# Substitutions in an antibody Fv modelled against a KfrA domain protein

## Sequences and binding site

Target, a KfrA N-terminal DNA-binding domain-containing protein from Burkholderiaceae: MSAANTDTLARMRSALDQHTGGSLPAAELVKSWREAASALTLPPVFGQAMEELLRRLEMSAVFAQDSCSFSSTAVTDQLKRWLDKAATV

Starting antibody Fv: VH: QVQLVQSGAEVKKPGASVKVSCKASGYTFTYHIMHWVRQAPGQGLEWMGRIIPIFGLTKYAPRLQDRVTMTRDTSTSTVYMELSSLRSEDTAVYYCARDFGFSLDYWGQGTTVTVSS VL: DVVMTQSPLSLPVTLGQPASISCKSSQSLEYRGRFSSLNWFQQRPGQSPRRLIYEVSKRASGVPDRFSGSGSGTDFTLKISRVEAEDVGVYYCMQEGLTQATFGQGTRLEIK

Here is the predicted structure of the unmutated complex.
Amino acid sequence: MSAANTDTLARMRSALDQHTGGSLPAAELVKSWREAASALTLPPVFGQAMEELLRRLEMSAVFAQDSCSFSSTAVTDQLKRWLDKAATV
Amino acid sequence: QVQLVQSGAEVKKPGASVKVSCKASGYTFTYHIMHWVRQAPGQGLEWMGRIIPIFGLTKYAPRLQDRVTMTRDTSTSTVYMELSSLRSEDTAVYYCARDFGFSLDYWGQGTTVTVSS
Amino acid sequence: DVVMTQSPLSLPVTLGQPASISCKSSQSLEYRGRFSSLNWFQQRPGQSPRRLIYEVSKRASGVPDRFSGSGSGTDFTLKISRVEAEDVGVYYCMQEGLTQATFGQGTRLEIK
């Protein structure tokens, strides 16, 4: 894994931790991850998977005012797994 | 060289299920998305859905969402498509196709599924 | 849902003459450019589909230069500059995006 990926992935993990800890809204997490992704060097499948997960998180945030809102815990766990797999590349 | 080899032809009765396999070789299996596409006799191509093998993430065509399941086994580089509650309209050739860059660059040989009473 | 509409659906052509197939999408494909693509496939009788064109205009490996793709937004075209006997078959456009892929109905190319 390149030094550029290491620093970028660390910042992405920090943003995810802030979100799961309640200090960063989902919209800001999504924005920060999309911006950071341009600096990563990874197989294209990672970008495709990341965007799908981020769209699921965006949908969760849109429905948060609804009693039947989609749970974001499953998506954030998948984002953690995404980071873990990206670090091994 | 990239190869996608599918399981053999199936004959099924209405109401049954079918599970078709697609074994990949010649590339890093987990670095590519796999799609399933079917073609009824004399008809066009219909996208059924796809799976992202490294993460197990699936997305299905809305018309089939209630009846289709896609899975994979990374240890054998194989994807599976299962279609349940079969109808005569499901008679088709089923293809797996590899994704690269939002395009389907390699296709399996096809698996004929015939649903008849 | 993005609907892809091809015309014509049947295309008889004299050997050596040009052919042109239109594909129109119900929504612009320029949205999220890196997360969608317009593709063309050829299916010869009795065979699996084969990729011809990806990213609107890029020829796949092994595809003759008589095949070309063009277009933007909602309007796309596949052209064959001089039809050969081996070009008989059905041609499909396809859009692929993050959430789904959809095919056009197909255009059957036949030799008159």

The site was largely helical. Target V45, F46, A49 and W82 formed a hydrophobic patch, bordered by P43 and K85, which the heavy chain covered with CDR-H1 and CDR-H2. Beside it lay a polar stretch, where target Q48 met heavy I33 and F102, target E51 met light F35 and L98, and target E52 formed a salt bridge with heavy R50.

All structures and effects on binding came from computation, not experiment. Each round was compared with the working design, the best variant up to that point. Antibody residues are labelled heavy or light and numbered sequentially along each chain.

## The CDR-L1 edge

In the light G33->D variant, predicted recognition of the target improved over the starting design. The glycine had made no lasting contact, whereas the aspartate formed a salt bridge with target R55. Placing a carboxylate within reach of this arginine probably accounted for the gain. The variant became the working design.

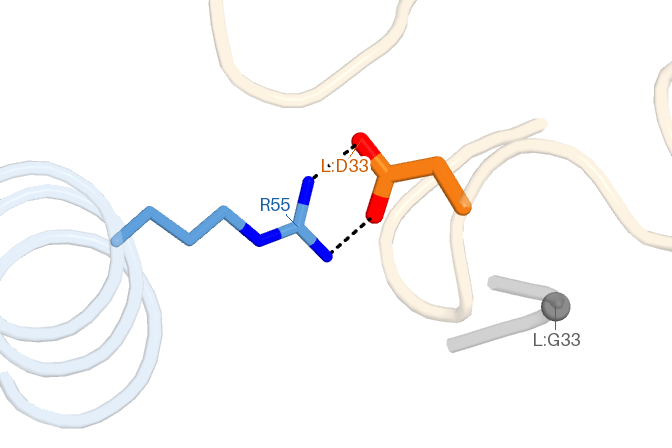
Light G33->D beside target R55, with the old residue in gray (overlaid on the new pose), the new side chain in orange and the target in blue. Each close-up shows one of several predicted models, with close polar atoms joined by dashes; the text goes by what most predictions agree on, which may be fewer bonds.

## CDR-H1 and CDR-H2 around the hydrophobic patch

Weaker binding was computed for heavy L57->H, and leucine was retained. This CDR-H2 leucine had grazed target E52 and R56, while histidine only brushed target Q78. Light T99 gained a contact with target E52, which evidently did not compensate. A rigid, polar ring may have suited the position less well than an aliphatic chain.

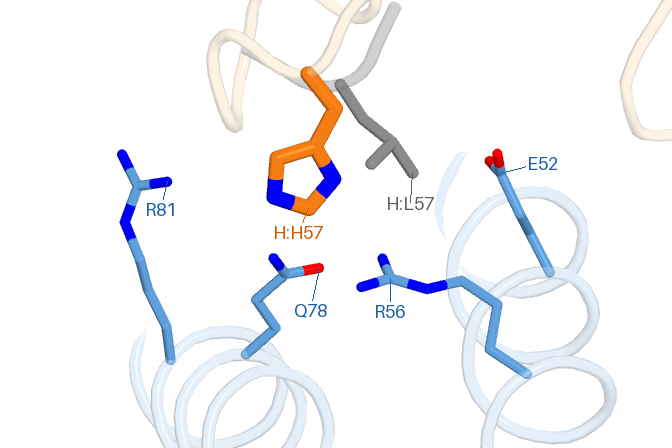
Heavy L57->H with target E52, R56, Q78 and R81.

Due to heavy Y31->V, the modelled interaction was undermined, and the substitution was dropped. Both side chains rested against target P43 from CDR-H1, so no partner was lost. Aromatic rings often stack favorably on proline, and the small, branched valine plausibly offered a poorer surface.

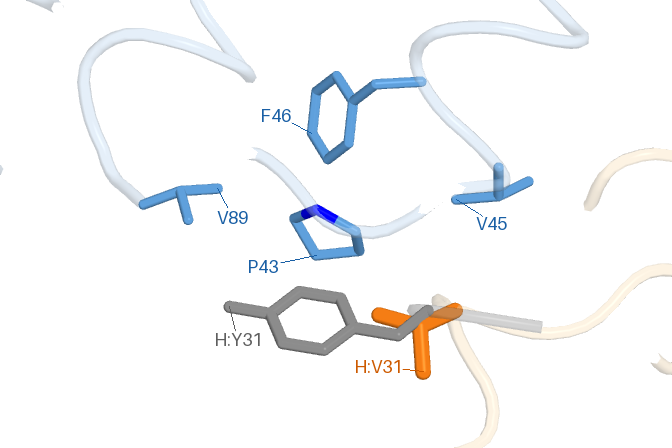
Heavy Y31->V with target P43, V45, F46 and V89.

The predicted grip of the heavy G56->E variant tightened, and the substitution joined light G33->D in the working design. Neither glycine nor glutamate touched the target consistently from this CDR-H2 position, so direct contacts did not explain the gain. Light T99 came to lie against target E52, but that had also happened in the less favorable heavy L57->H variant. An effect on loop shape or longer-range electrostatics remained possible.

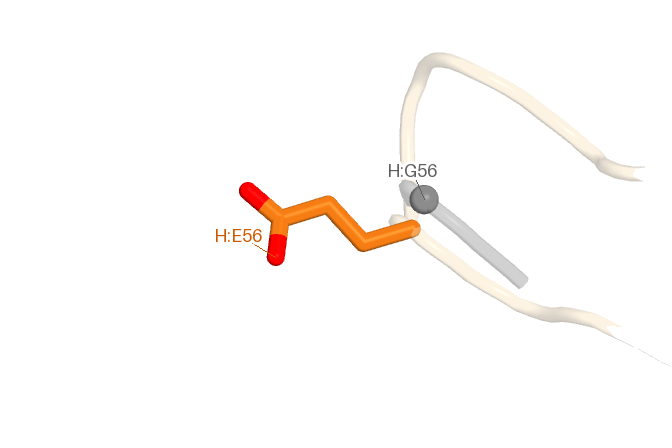
Heavy G56->E, with no target residue near enough to be drawn.

## CDR-H3 and CDR-H2

The computed affinity of the heavy F102->L variant came out even with that of the working design, which was kept. In CDR-H3, phenylalanine had pressed against target Q48, whereas leucine scarcely reached it. Close contact from the ring therefore seemed to contribute little.

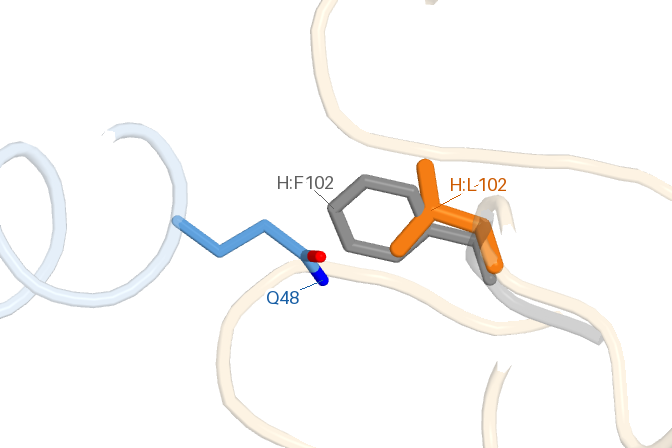
Heavy F102->L with target Q48.

In the heavy T58->V variant, predicted recognition equalled that of the working design, and threonine stayed. A backbone hydrogen bond between this CDR-H2 residue and target R56 gave way to a glancing contact. The bond was apparently dispensable, perhaps because water could replace it.

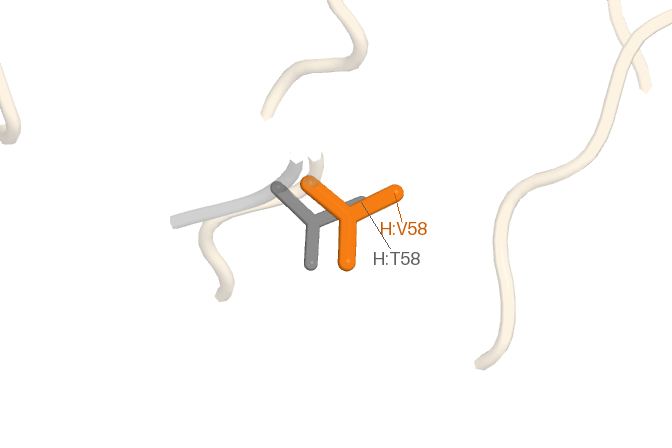
Heavy T58->V, with no target residue within drawing range.

Unaltered binding was computed for heavy I52->V, which was not carried forward. The CDR-H2 isoleucine had sat against target A49, while valine, one carbon smaller, only skimmed target V45. Heavy F55 also covered target A49 and may have made the shorter side chain tolerable.

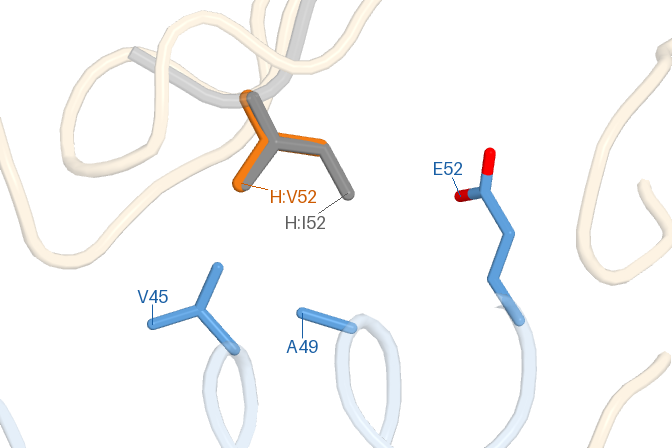
Heavy I52->V with target V45, A49 and E52.

Heavy F100->V left the modelled interaction undisturbed and the working design unchanged. Neither side chain engaged the target steadily from this CDR-H3 position, consistent with a residue outside the binding surface.

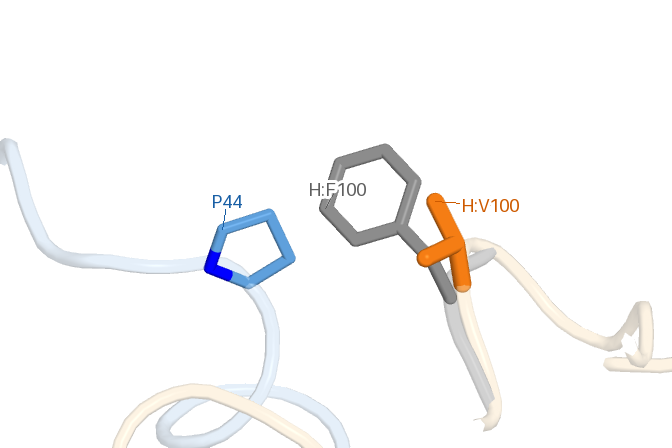
Heavy F100->V with target P44.

## CDR-L3 on the polar stretch

The predicted grip of the light L98->V variant neither tightened nor loosened, so leucine remained. Leucine had spanned target Q48, E51, E52 and R55. Valine gave up the glutamine but still met all three charged residues, which appeared to be sufficient.

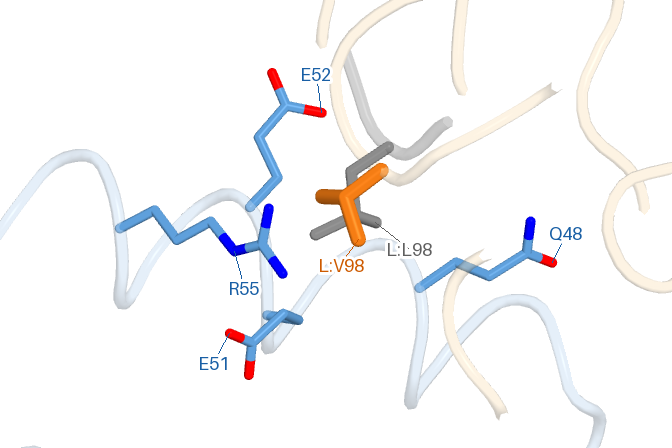
Light L98->V with target Q48, E51, E52 and R55.

Set against the working design, the expected affinity of the light T99->Y variant came out level, and the substitution was not adopted. Threonine had contacted target E52, and tyrosine extended this to target R55. Any benefit of the wider footprint may have been offset by the cost of shielding charged groups from water.

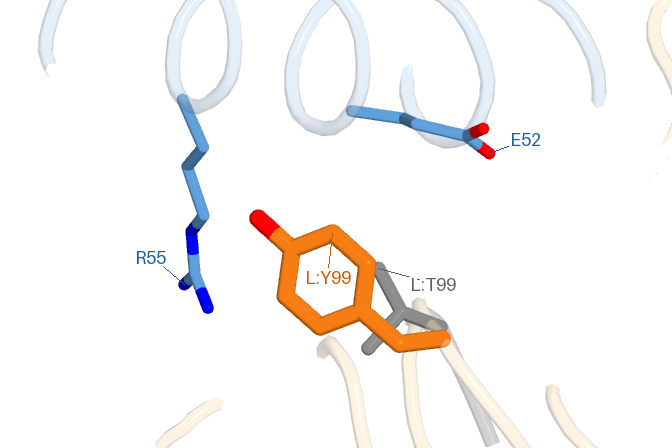
Light T99->Y with target E52 and R55.

## Contacts near target K85 and E51

In the heavy I54->N variant, predicted recognition was poorer than in the working design, which kept isoleucine. That CDR-H2 side chain had lain against target F46 and K85. Asparagine replaced this packing with a backbone hydrogen bond to target K85, and both heavy L57 and light T99 lost their packing against target E52. The polar bond probably could not repay the loss of nonpolar contact, and the more distant changes suggested a shift across the interface.

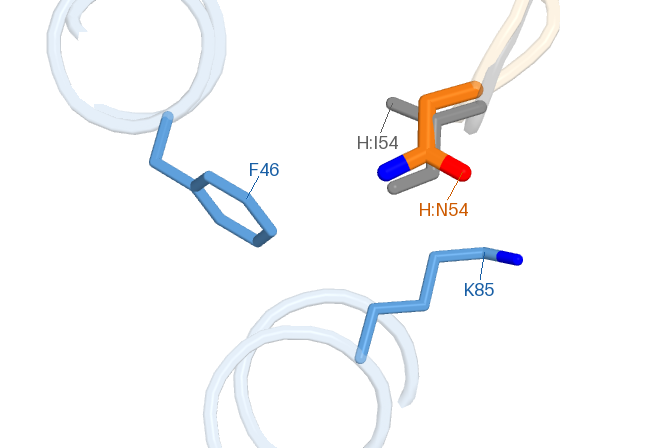
Heavy I54->N with target F46 and K85.

Binding was computed to be unchanged for light F35->Y, and phenylalanine was retained. Either ring leaned on target E51 from CDR-L1, and the added hydroxyl found no new partner.

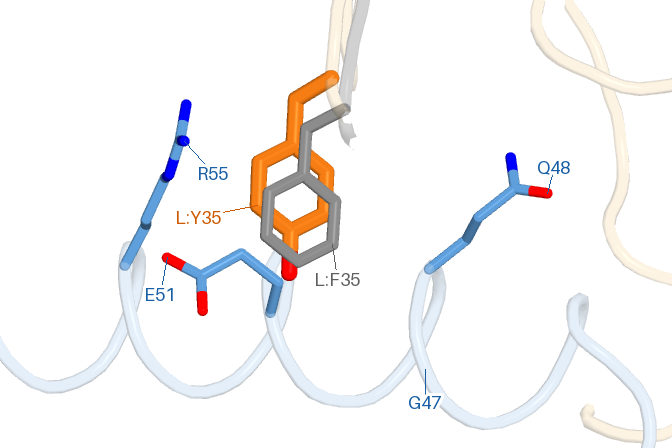
Light F35->Y with target G47, Q48, E51 and R55.

With heavy T30->Y, the modelled interaction was neither reinforced nor undermined, so threonine stayed. This CDR-H1 position traded a marginal contact with target V45 for one with target K85. Neighboring heavy Y31 gained packing against target F46, without evident benefit.

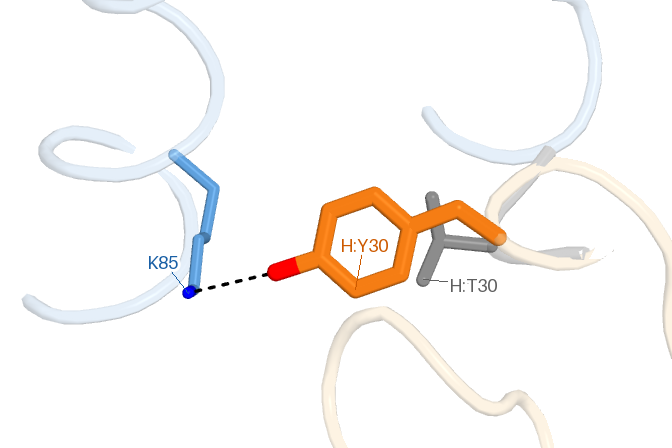
Heavy T30->Y with target K85.

## Heavy-chain contacts near target Q48 and E52

The heavy F102->H variant was predicted to grip the target about as firmly as the working design and was set aside. Histidine preserved the contact with target Q48, while light F35 gained target G47 and light T99 lost target E52. Together with the leucine round, this suggested that heavy position 102 accepted quite different chemistries.

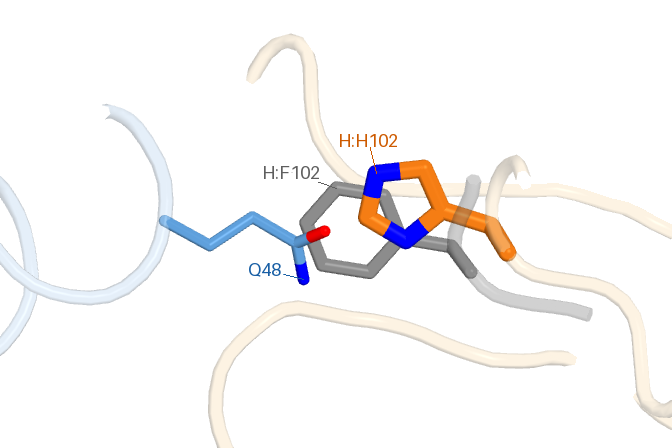
Heavy F102->H with target Q48.

The computed affinity of the heavy L57->M variant came out ahead, and the substitution entered the working design. By this round the leucine was seated against target A49, E52 and L53, and methionine met the same residues, so the partners alone did not explain the gain. Its longer, unbranched chain may have fitted this partly nonpolar surface more closely. That reading also agreed with the poorer result for histidine, although histidine was tested in an earlier background.

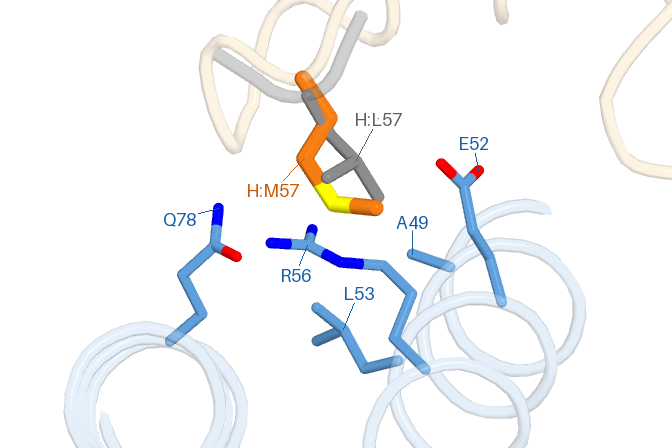
Heavy L57->M with target A49, E52, L53, R56 and Q78.

## The complete interface

Best design overall: VH: QVQLVQSGAEVKKPGASVKVSCKASGYTFTYHIMHWVRQAPGQGLEWMGRIIPIFEMTKYAPRLQDRVTMTRDTSTSTVYMELSSLRSEDTAVYYCARDFGFSLDYWGQGTTVTVSS VL: DVVMTQSPLSLPVTLGQPASISCKSSQSLEYRDRFSSLNWFQQRPGQSPRRLIYEVSKRASGVPDRFSGSGSGTDFTLKISRVEAEDVGVYYCMQEGLTQATFGQGTRLEIK

This design carried light G33->D + heavy G56->E + heavy L57->M and ranked far above the start in predicted binding. Its interface was modelled with confidence and preserved the starting contacts. In addition, heavy M57 lay against target A49, E52 and L53, and CDR-L3 covered more of the polar stretch. The salt bridge from light D33 to target R55 was not among the contacts of this model, leaving its persistence uncertain.

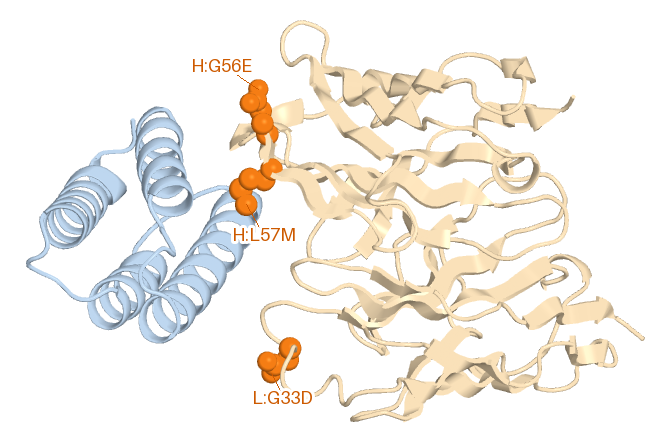
The whole final complex, with the target in pale blue, the Fv in pale orange, and light D33, heavy E56 and heavy M57 as orange spheres.

## Side-chain preferences across the site

The predictions favored nonpolar coverage of the hydrophobic patch and its borders: an aromatic ring at heavy 31 against target P43, a hydrophobic side chain at heavy 54 against target F46 and K85, and flexible methionine at heavy 57. They also favored acidic residues over glycine at light 33, near target R55, and at heavy 56, where the reason was unresolved. Heavy I33 and F55 on the patch, and heavy R50 paired with target E52, were present in both the starting and final interfaces but were never varied.

The substitutions tried at heavy 30, 52, 58, 100 and 102 and at light 35, 98 and 99 made little predicted difference, even when contacts were added or removed. The changes to avoid, according to the predictions, were shrinking heavy Y31 to valine and placing polar residues on the CDR-H2 packing surface, specifically asparagine at heavy 54 or histidine at heavy 57.